# Fitting a nanobody to a strand and its neighbouring helix

An exposed protein strand poses a double chemical problem. Its backbone amides and carbonyls need hydrogen-bond partners, while the side chains around it present a mixture of greasy and charged surfaces. The site here was such a strand, lying beside a helix in an ATP-binding protein from Actinokineospora, and the binder was a nanobody of 122 residues.

Target sequence: MIEWAVFTARVPVRVEQLASIRARVRGWMADCAITHHARHDVVWAASEALSSAIDHLRGRPGSTGSEATLTLHVDPDVVVLTATDHFAWTDPGPAAVDGLRVIGEVTDRVTLTTDPDTRVSTLVAVFPR

Starting nanobody: QVQLVESGGGSVQPGESLRLSCQASGRTISAFNMAWYRQAPGKQRELVARIYTDGSIKYGDSAWGRFTISRDNTRNTVYLQMTSLNVEDTAVYYCNGLLIIDEPLHISIEYWGRGTQVTVSS

In silico complex, binder last:
Amino acid sequence: MIEWAVFTARVPVRVEQLASIRARVRGWMADCAITHHARHDVVWAASEALSSAIDHLRGRPGSTGSEATLTLHVDPDVVVLTATDHFAWTDPGPAAVDGLRVIGEVTDRVTLTTDPDTRVSTLVAVFPR
Amino acid sequence: QVQLVESGGGSVQPGESLRLSCQASGRTISAFNMAWYRQAPGKQRELVARIYTDGSIKYGDSAWGRFTISRDNTRNTVYLQMTSLNVEDTAVYYCNGLLIIDEPLHISIEYWGRGTQVTVSS
């Protein structure tokens, strides 16, 4: 029996990846026999985190070829989604903020942080037990 | 875009005082829970003091009675007044700002400064 599981994927920040990331997370959860009550919301939130990054980067200089790292940490007590990218997400537009609210509807907490030196942005979403 | 820039760090002897400043730009600090954190070599980053949007304050364990956080909304600046410094206070001090996007949903955006070095040695 698995006490905890971690999913990690590095994906291009492009709309073509949305269905793919949902399928990959769903398949990983099935392969690990994850039965957490929020598992379907986790799949959707992972897709929405990537969608928000796409919206934030649209048309910005230097965003071509941008990638994000999506991580899911699941154990008996907690489910955490982390989305990390290499662009400065310091002033998200209205669409990106709306995406954070969508994720917030299915989580206990959402925090977006940008490192001032590396300019790596990290979204952390914590799902209910 | 929001930026936080710390200043006022330096080298001092035990028993001396320092005042750290954090200048914010991009948004007014009145919308933020503002805080100071520190990280000593080999240690995890820890809370020193936080000042909330409503003016209430929380101090970390290491700051009790010696450090004071305050803010000046007209200068868009947060301060950390440190007194009775000792060698254990040697660390990089970081300004932190937490912008509350939606309080019922617990959604926030967190900003960090690059830090200012404080060194206490005899």

Every structure and every change in binding described here came from computation, and none from measurement. Numbering runs sequentially along each chain and follows no antibody convention.

In the starting model, the nanobody's CDR3 loop ran alongside the target's strand, pairing with the backbone of Val110 and Leu112. The binder's Asp102 formed a salt bridge with the target's Arg101, and its framework Arg114 formed another with the target's Asp117. Each variant was made from the running best and compared with it.

## 1. I107F

The first variant, I107F, was expected to hurt binding badly. The binder's Ile107, in CDR3, had nestled between the target's helix and strand, against Leu100, Arg101, Gly104 and Val110. With phenylalanine, the complex could not be modelled reliably. The ring was still hydrophobic, but probably too bulky for that space.

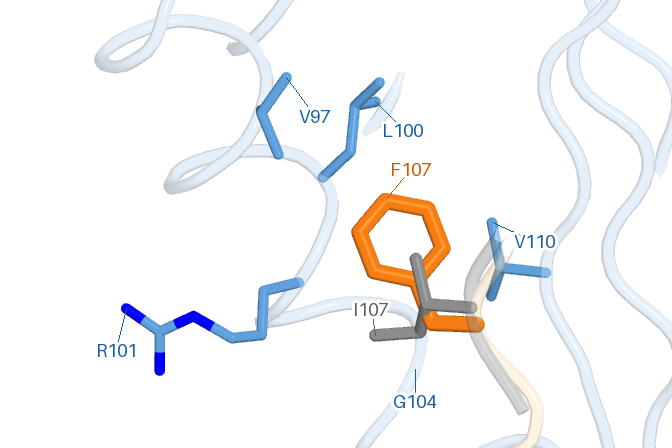
I107F is shown near the target's Leu100, Arg101, Gly104 and Val110, with the old side chain gray, the new one orange and target residues blue. The close-ups each come from a single predicted structure, whose polar contacts are dashed; the text follows the consensus of the predictions, so the two can differ.

## 2. E110S

A large loss was also expected from E110S. The binder's Glu110, late in CDR3, had paired with the backbone of the target's Leu112, and had both touched and hydrogen-bonded to Thr113. The serine variant had no dependable placement. Serine can form hydrogen bonds too, but it may have lacked the reach.

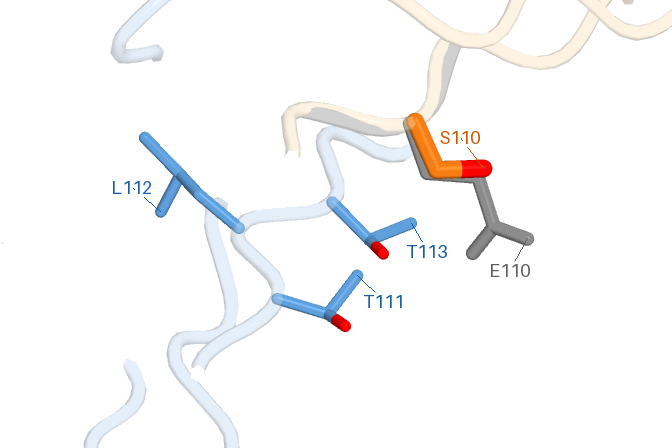
E110S is shown beside the target's Thr111, Leu112 and Thr113.

## 3. S108Y

S108Y was expected to help, and this variant became the running best. The binder's Ser108, in the middle of the paired stretch, had made backbone hydrogen bonds to the target's Val110 and Leu112. Tyrosine kept these and also lay against the target's Arg109. Aromatic rings suit arginine's long chain and flat, charged tip, which plausibly outweighed a contact lost between the binder's Ile109 and the target's Leu112.

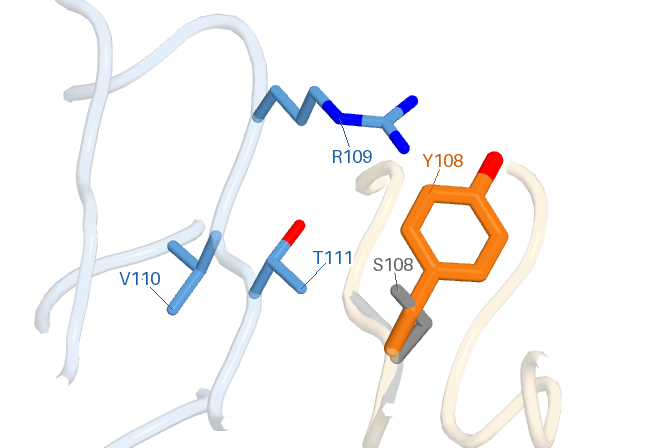
S108Y is shown with the target's Arg109, Val110 and Thr111.

## 4. H106D and I107Q

Together, H106D and I107Q were expected to hurt severely. The binder's His106 had touched the target's Asp108 and Arg109 and bonded to the backbone of Val110, while Ile107 filled the space beside the helix. No trustworthy arrangement emerged for the variant. Aspartate may have been repelled by the target's Asp108, or glutamine may have been too polar for its surroundings; the blame could not be divided.

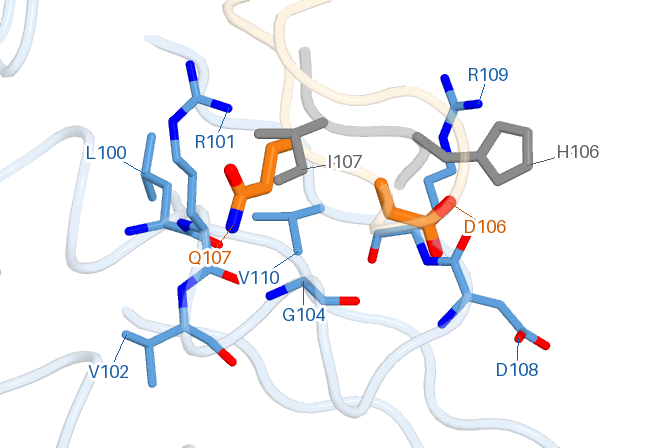
H106D and I107Q are laid onto the earlier design's pose, near the target's Leu100, Arg101, Asp108, Arg109 and Val110.

## 5. H106T

H106T was expected to hurt, though less drastically. Threonine kept the backbone bond to the target's Val110 and the contact with Arg109, but no longer reached Asp108. That loss need not have been the cause: threonine branches close to the backbone and may have constrained the loop where it joined the strand.

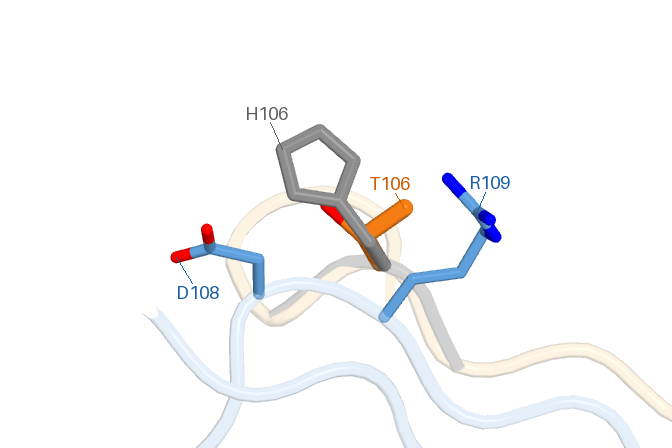
H106T is shown next to the target's Asp108 and Arg109.

## 6. D102E and I107Y

The expectation for D102E with I107Y was a steep drop in binding. One substitution lengthened the acid that had paired with the target's Arg101, and the other put a ring between the target's Leu100 and Val110. The variant could not be placed with confidence. Crowding by tyrosine would fit the earlier phenylalanine result, but the effect of glutamate remained unknown.

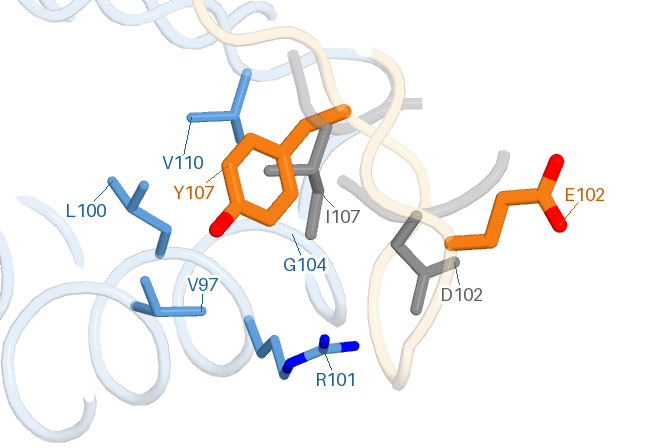
D102E and I107Y are laid onto the earlier design's pose, with the target's Val97, Leu100, Arg101, Gly104 and Val110.

## 7. I109L

I109L was expected to make little difference, so the running best stood. The binder's Ile109 had rested on the target's Pro92, in a loop. Leucine kept that contact and also reached the target's Leu112. Either hydrophobic isomer apparently served.

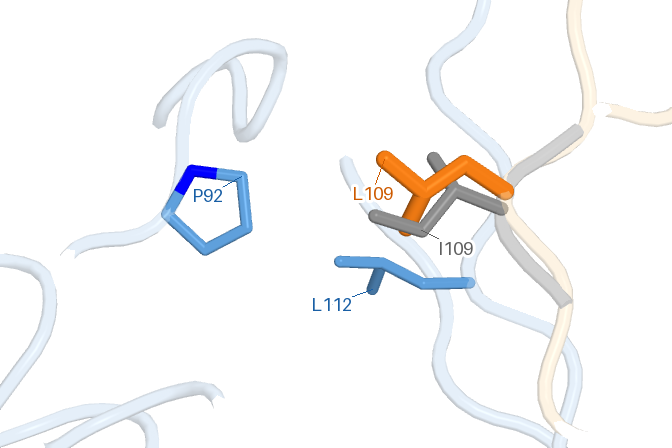
I109L is shown with the target's Pro92 and Leu112.

## 8. H106G

H106G was expected to help, and it joined Tyr108 in the running best. Glycine gave up histidine's contacts with the target's Asp108 and Arg109 but preserved the backbone bond to Val110. Further along, the binder's Ile109 gained contact with the target's Leu100, and its Glu110 gained a backbone bond to Thr114, although its Leu105 left the target's Glu105. Glycine's flexibility may have let the loop settle along the strand in a way that histidine and threonine did not.

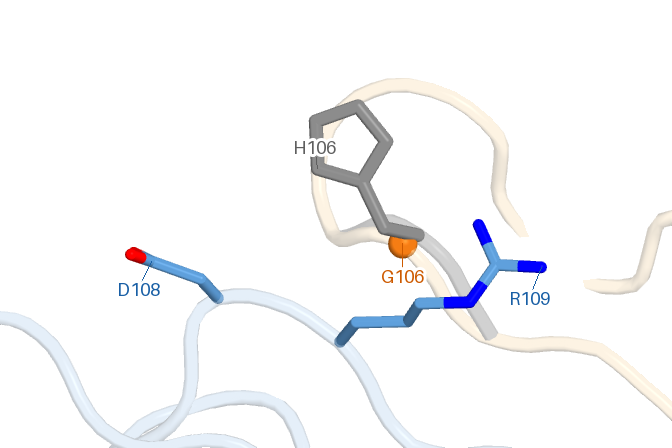
H106G is shown beside the target's Asp108 and Arg109.

## 9. P104F

No real change was expected from P104F, and it was set aside. Neither proline nor phenylalanine at this CDR3 position made lasting contact with the target, so the added ring had no evident partner.

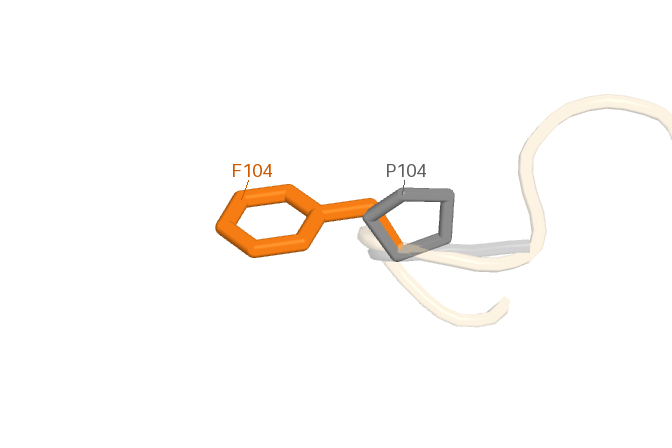
P104F is shown with no target residue close enough to draw.

## 10. T28S

T28S was likewise expected to be neutral and was not kept. The binder's Thr28, in CDR1, lay away from the interface, and trimming its methyl group left it there.

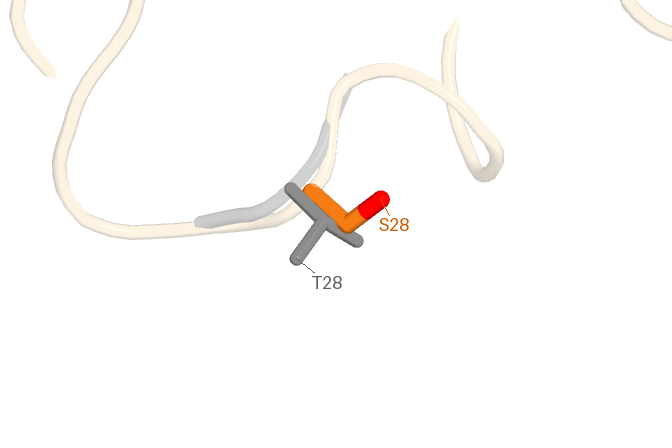
T28S is shown without target residues, none being near enough to draw.

## 11. Y108N

Y108N was expected to hurt. Asparagine maintained the backbone pairing with the target's Val110 and Leu112, but traded tyrosine's contact with Arg109 for one with Thr111. The small amide seemed a poor replacement for a ring against arginine, and tyrosine stayed.

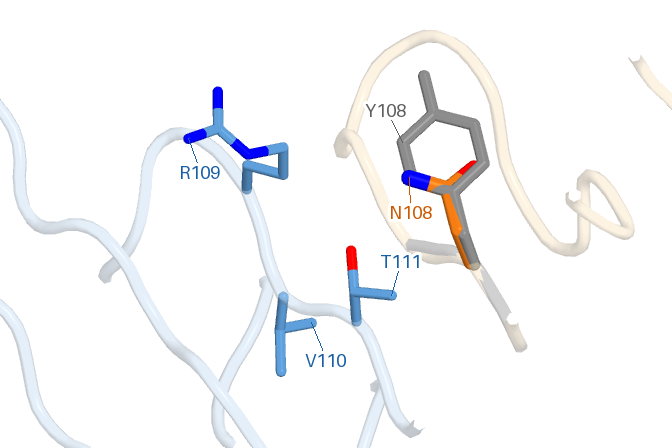
Y108N is shown with the target's Arg109, Val110 and Thr111.

## 12. R27K

With R27K, expected binding stayed about level, and the running best was unchanged. This CDR1 substitution preserved the positive charge, and neither arginine nor lysine engaged the target steadily.

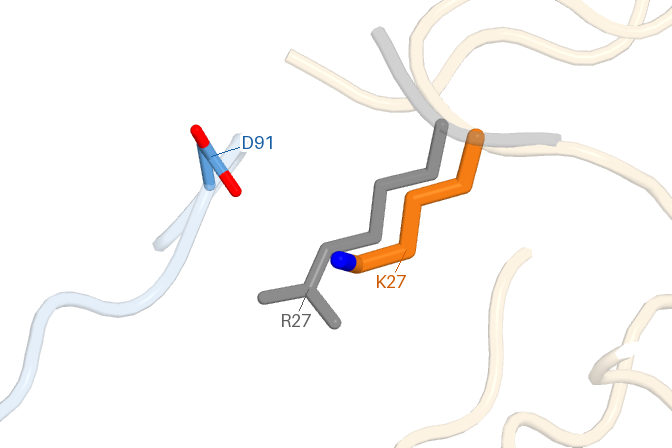
R27K is shown in the vicinity of the target's Asp91.

## 13. L98M

L98M was expected neither to help nor to hurt, and was not adopted. The binder's Leu98, early in CDR3, had only grazed the target's Arg109 and Thr111. Methionine, similarly hydrophobic, did the same.

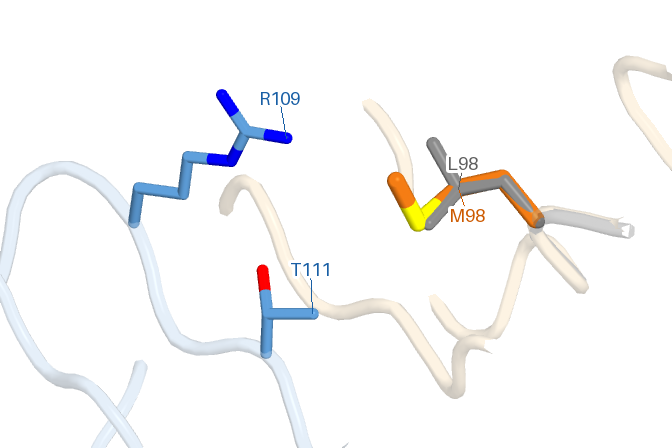
L98M is shown near the target's Arg109 and Thr111.

## 14. E110L

Binding was expected to suffer with E110L. Leucine touched the target's Thr111 and Thr113 and kept the backbone bond to Leu112, but the hydrogen bonds to Thr113 and Thr114 disappeared. The binder's Ile109 also left the target's Leu100, while its Leu105 met Gly104 and Glu105. Taken with the serine variant, this suggested that the position needed both length and a polar tip.

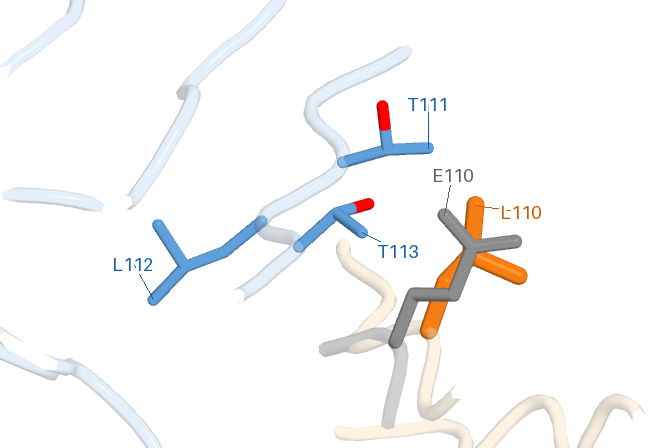
E110L is shown with the target's Thr111, Leu112 and Thr113.

## 15. P104F and I107V

Combining P104F with I107V was expected to help, and both substitutions entered the running best. Phenylalanine again found no steady partner. Valine held on to the target's Leu100 and Val110 but lost isoleucine's contacts with Arg101 and Gly104. Meanwhile, the binder's Leu105 settled against the target's Gly104 and Glu105, and its Glu110 lost the backbone bond to Thr114.

Because P104F alone had been neutral, valine was the likelier source of the gain, though it was never tried alone. A smaller hydrophobic side chain may have fitted this tight space more comfortably.

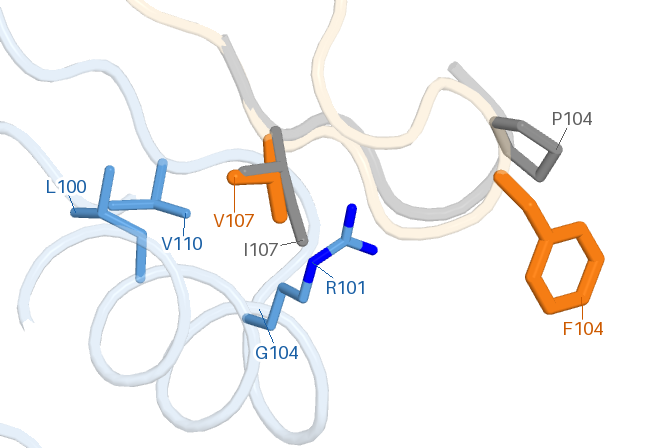
P104F and I107V are shown with the target's Leu100, Arg101, Gly104 and Val110.

## 16. Y108L

Y108L was expected to hurt, and tyrosine was retained. Leucine preserved the backbone bonds to the target's Val110 and Leu112 but lost the contact with Arg109. Serine and asparagine had also lacked it, which pointed to the ring's fit against arginine as the useful feature.

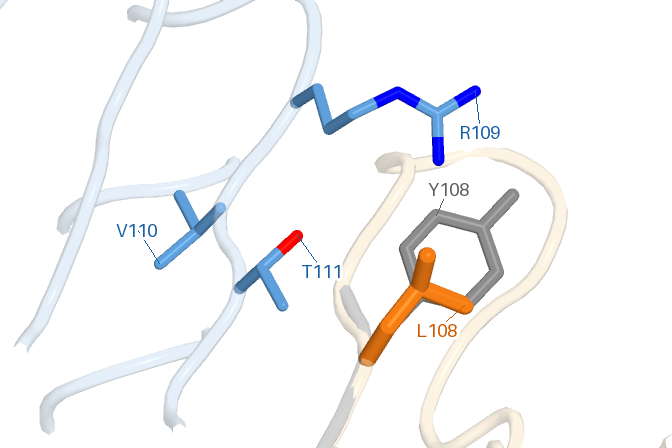
Y108L is shown beside the target's Arg109, Val110 and Thr111.

## What this target wants from a binder

The best design overall carried P104F, H106G, I107V and S108Y. It was predicted to bind far better than the start, and its interface was modelled with confidence.

Final nanobody: QVQLVESGGGSVQPGESLRLSCQASGRTISAFNMAWYRQAPGKQRELVARIYTDGSIKYGDSAWGRFTISRDNTRNTVYLQMTSLNVEDTAVYYCNGLLIIDEFLGVYIEYWGRGTQVTVSS

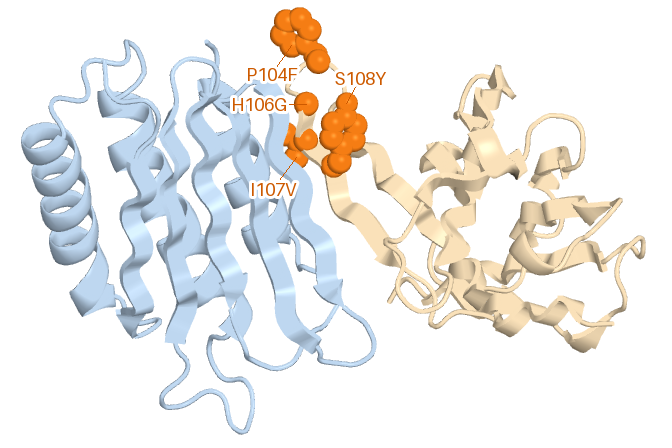
The final complex is shown with the target pale blue, the binder pale orange and the side chains that differ from the start as orange spheres.

The predictions favored a CDR3 that paired with the backbone of the target's Val110 and Leu112, with binder positions 106 to 110 carrying the interface. They preferred glycine at 106, a compact hydrophobic residue at 107 against the target's Leu100 and Val110, and tyrosine at 108 against the target's Arg109. Isoleucine or leucine served at 109, near the target's Pro92, and glutamate was preferred at 110, bonding to the target's Thr113. Salt bridges from the binder's Asp102 and Arg114 to the target's Arg101 and Asp117 flanked this core, though neither was tested in isolation.

The predictions argued against threonine at binder position 106, aromatic bulk at 107, giving up the ring at 108, and a short or purely greasy side chain at 110. Conservative substitutions in CDR1 or at the fringe of the interface offered no expected gain.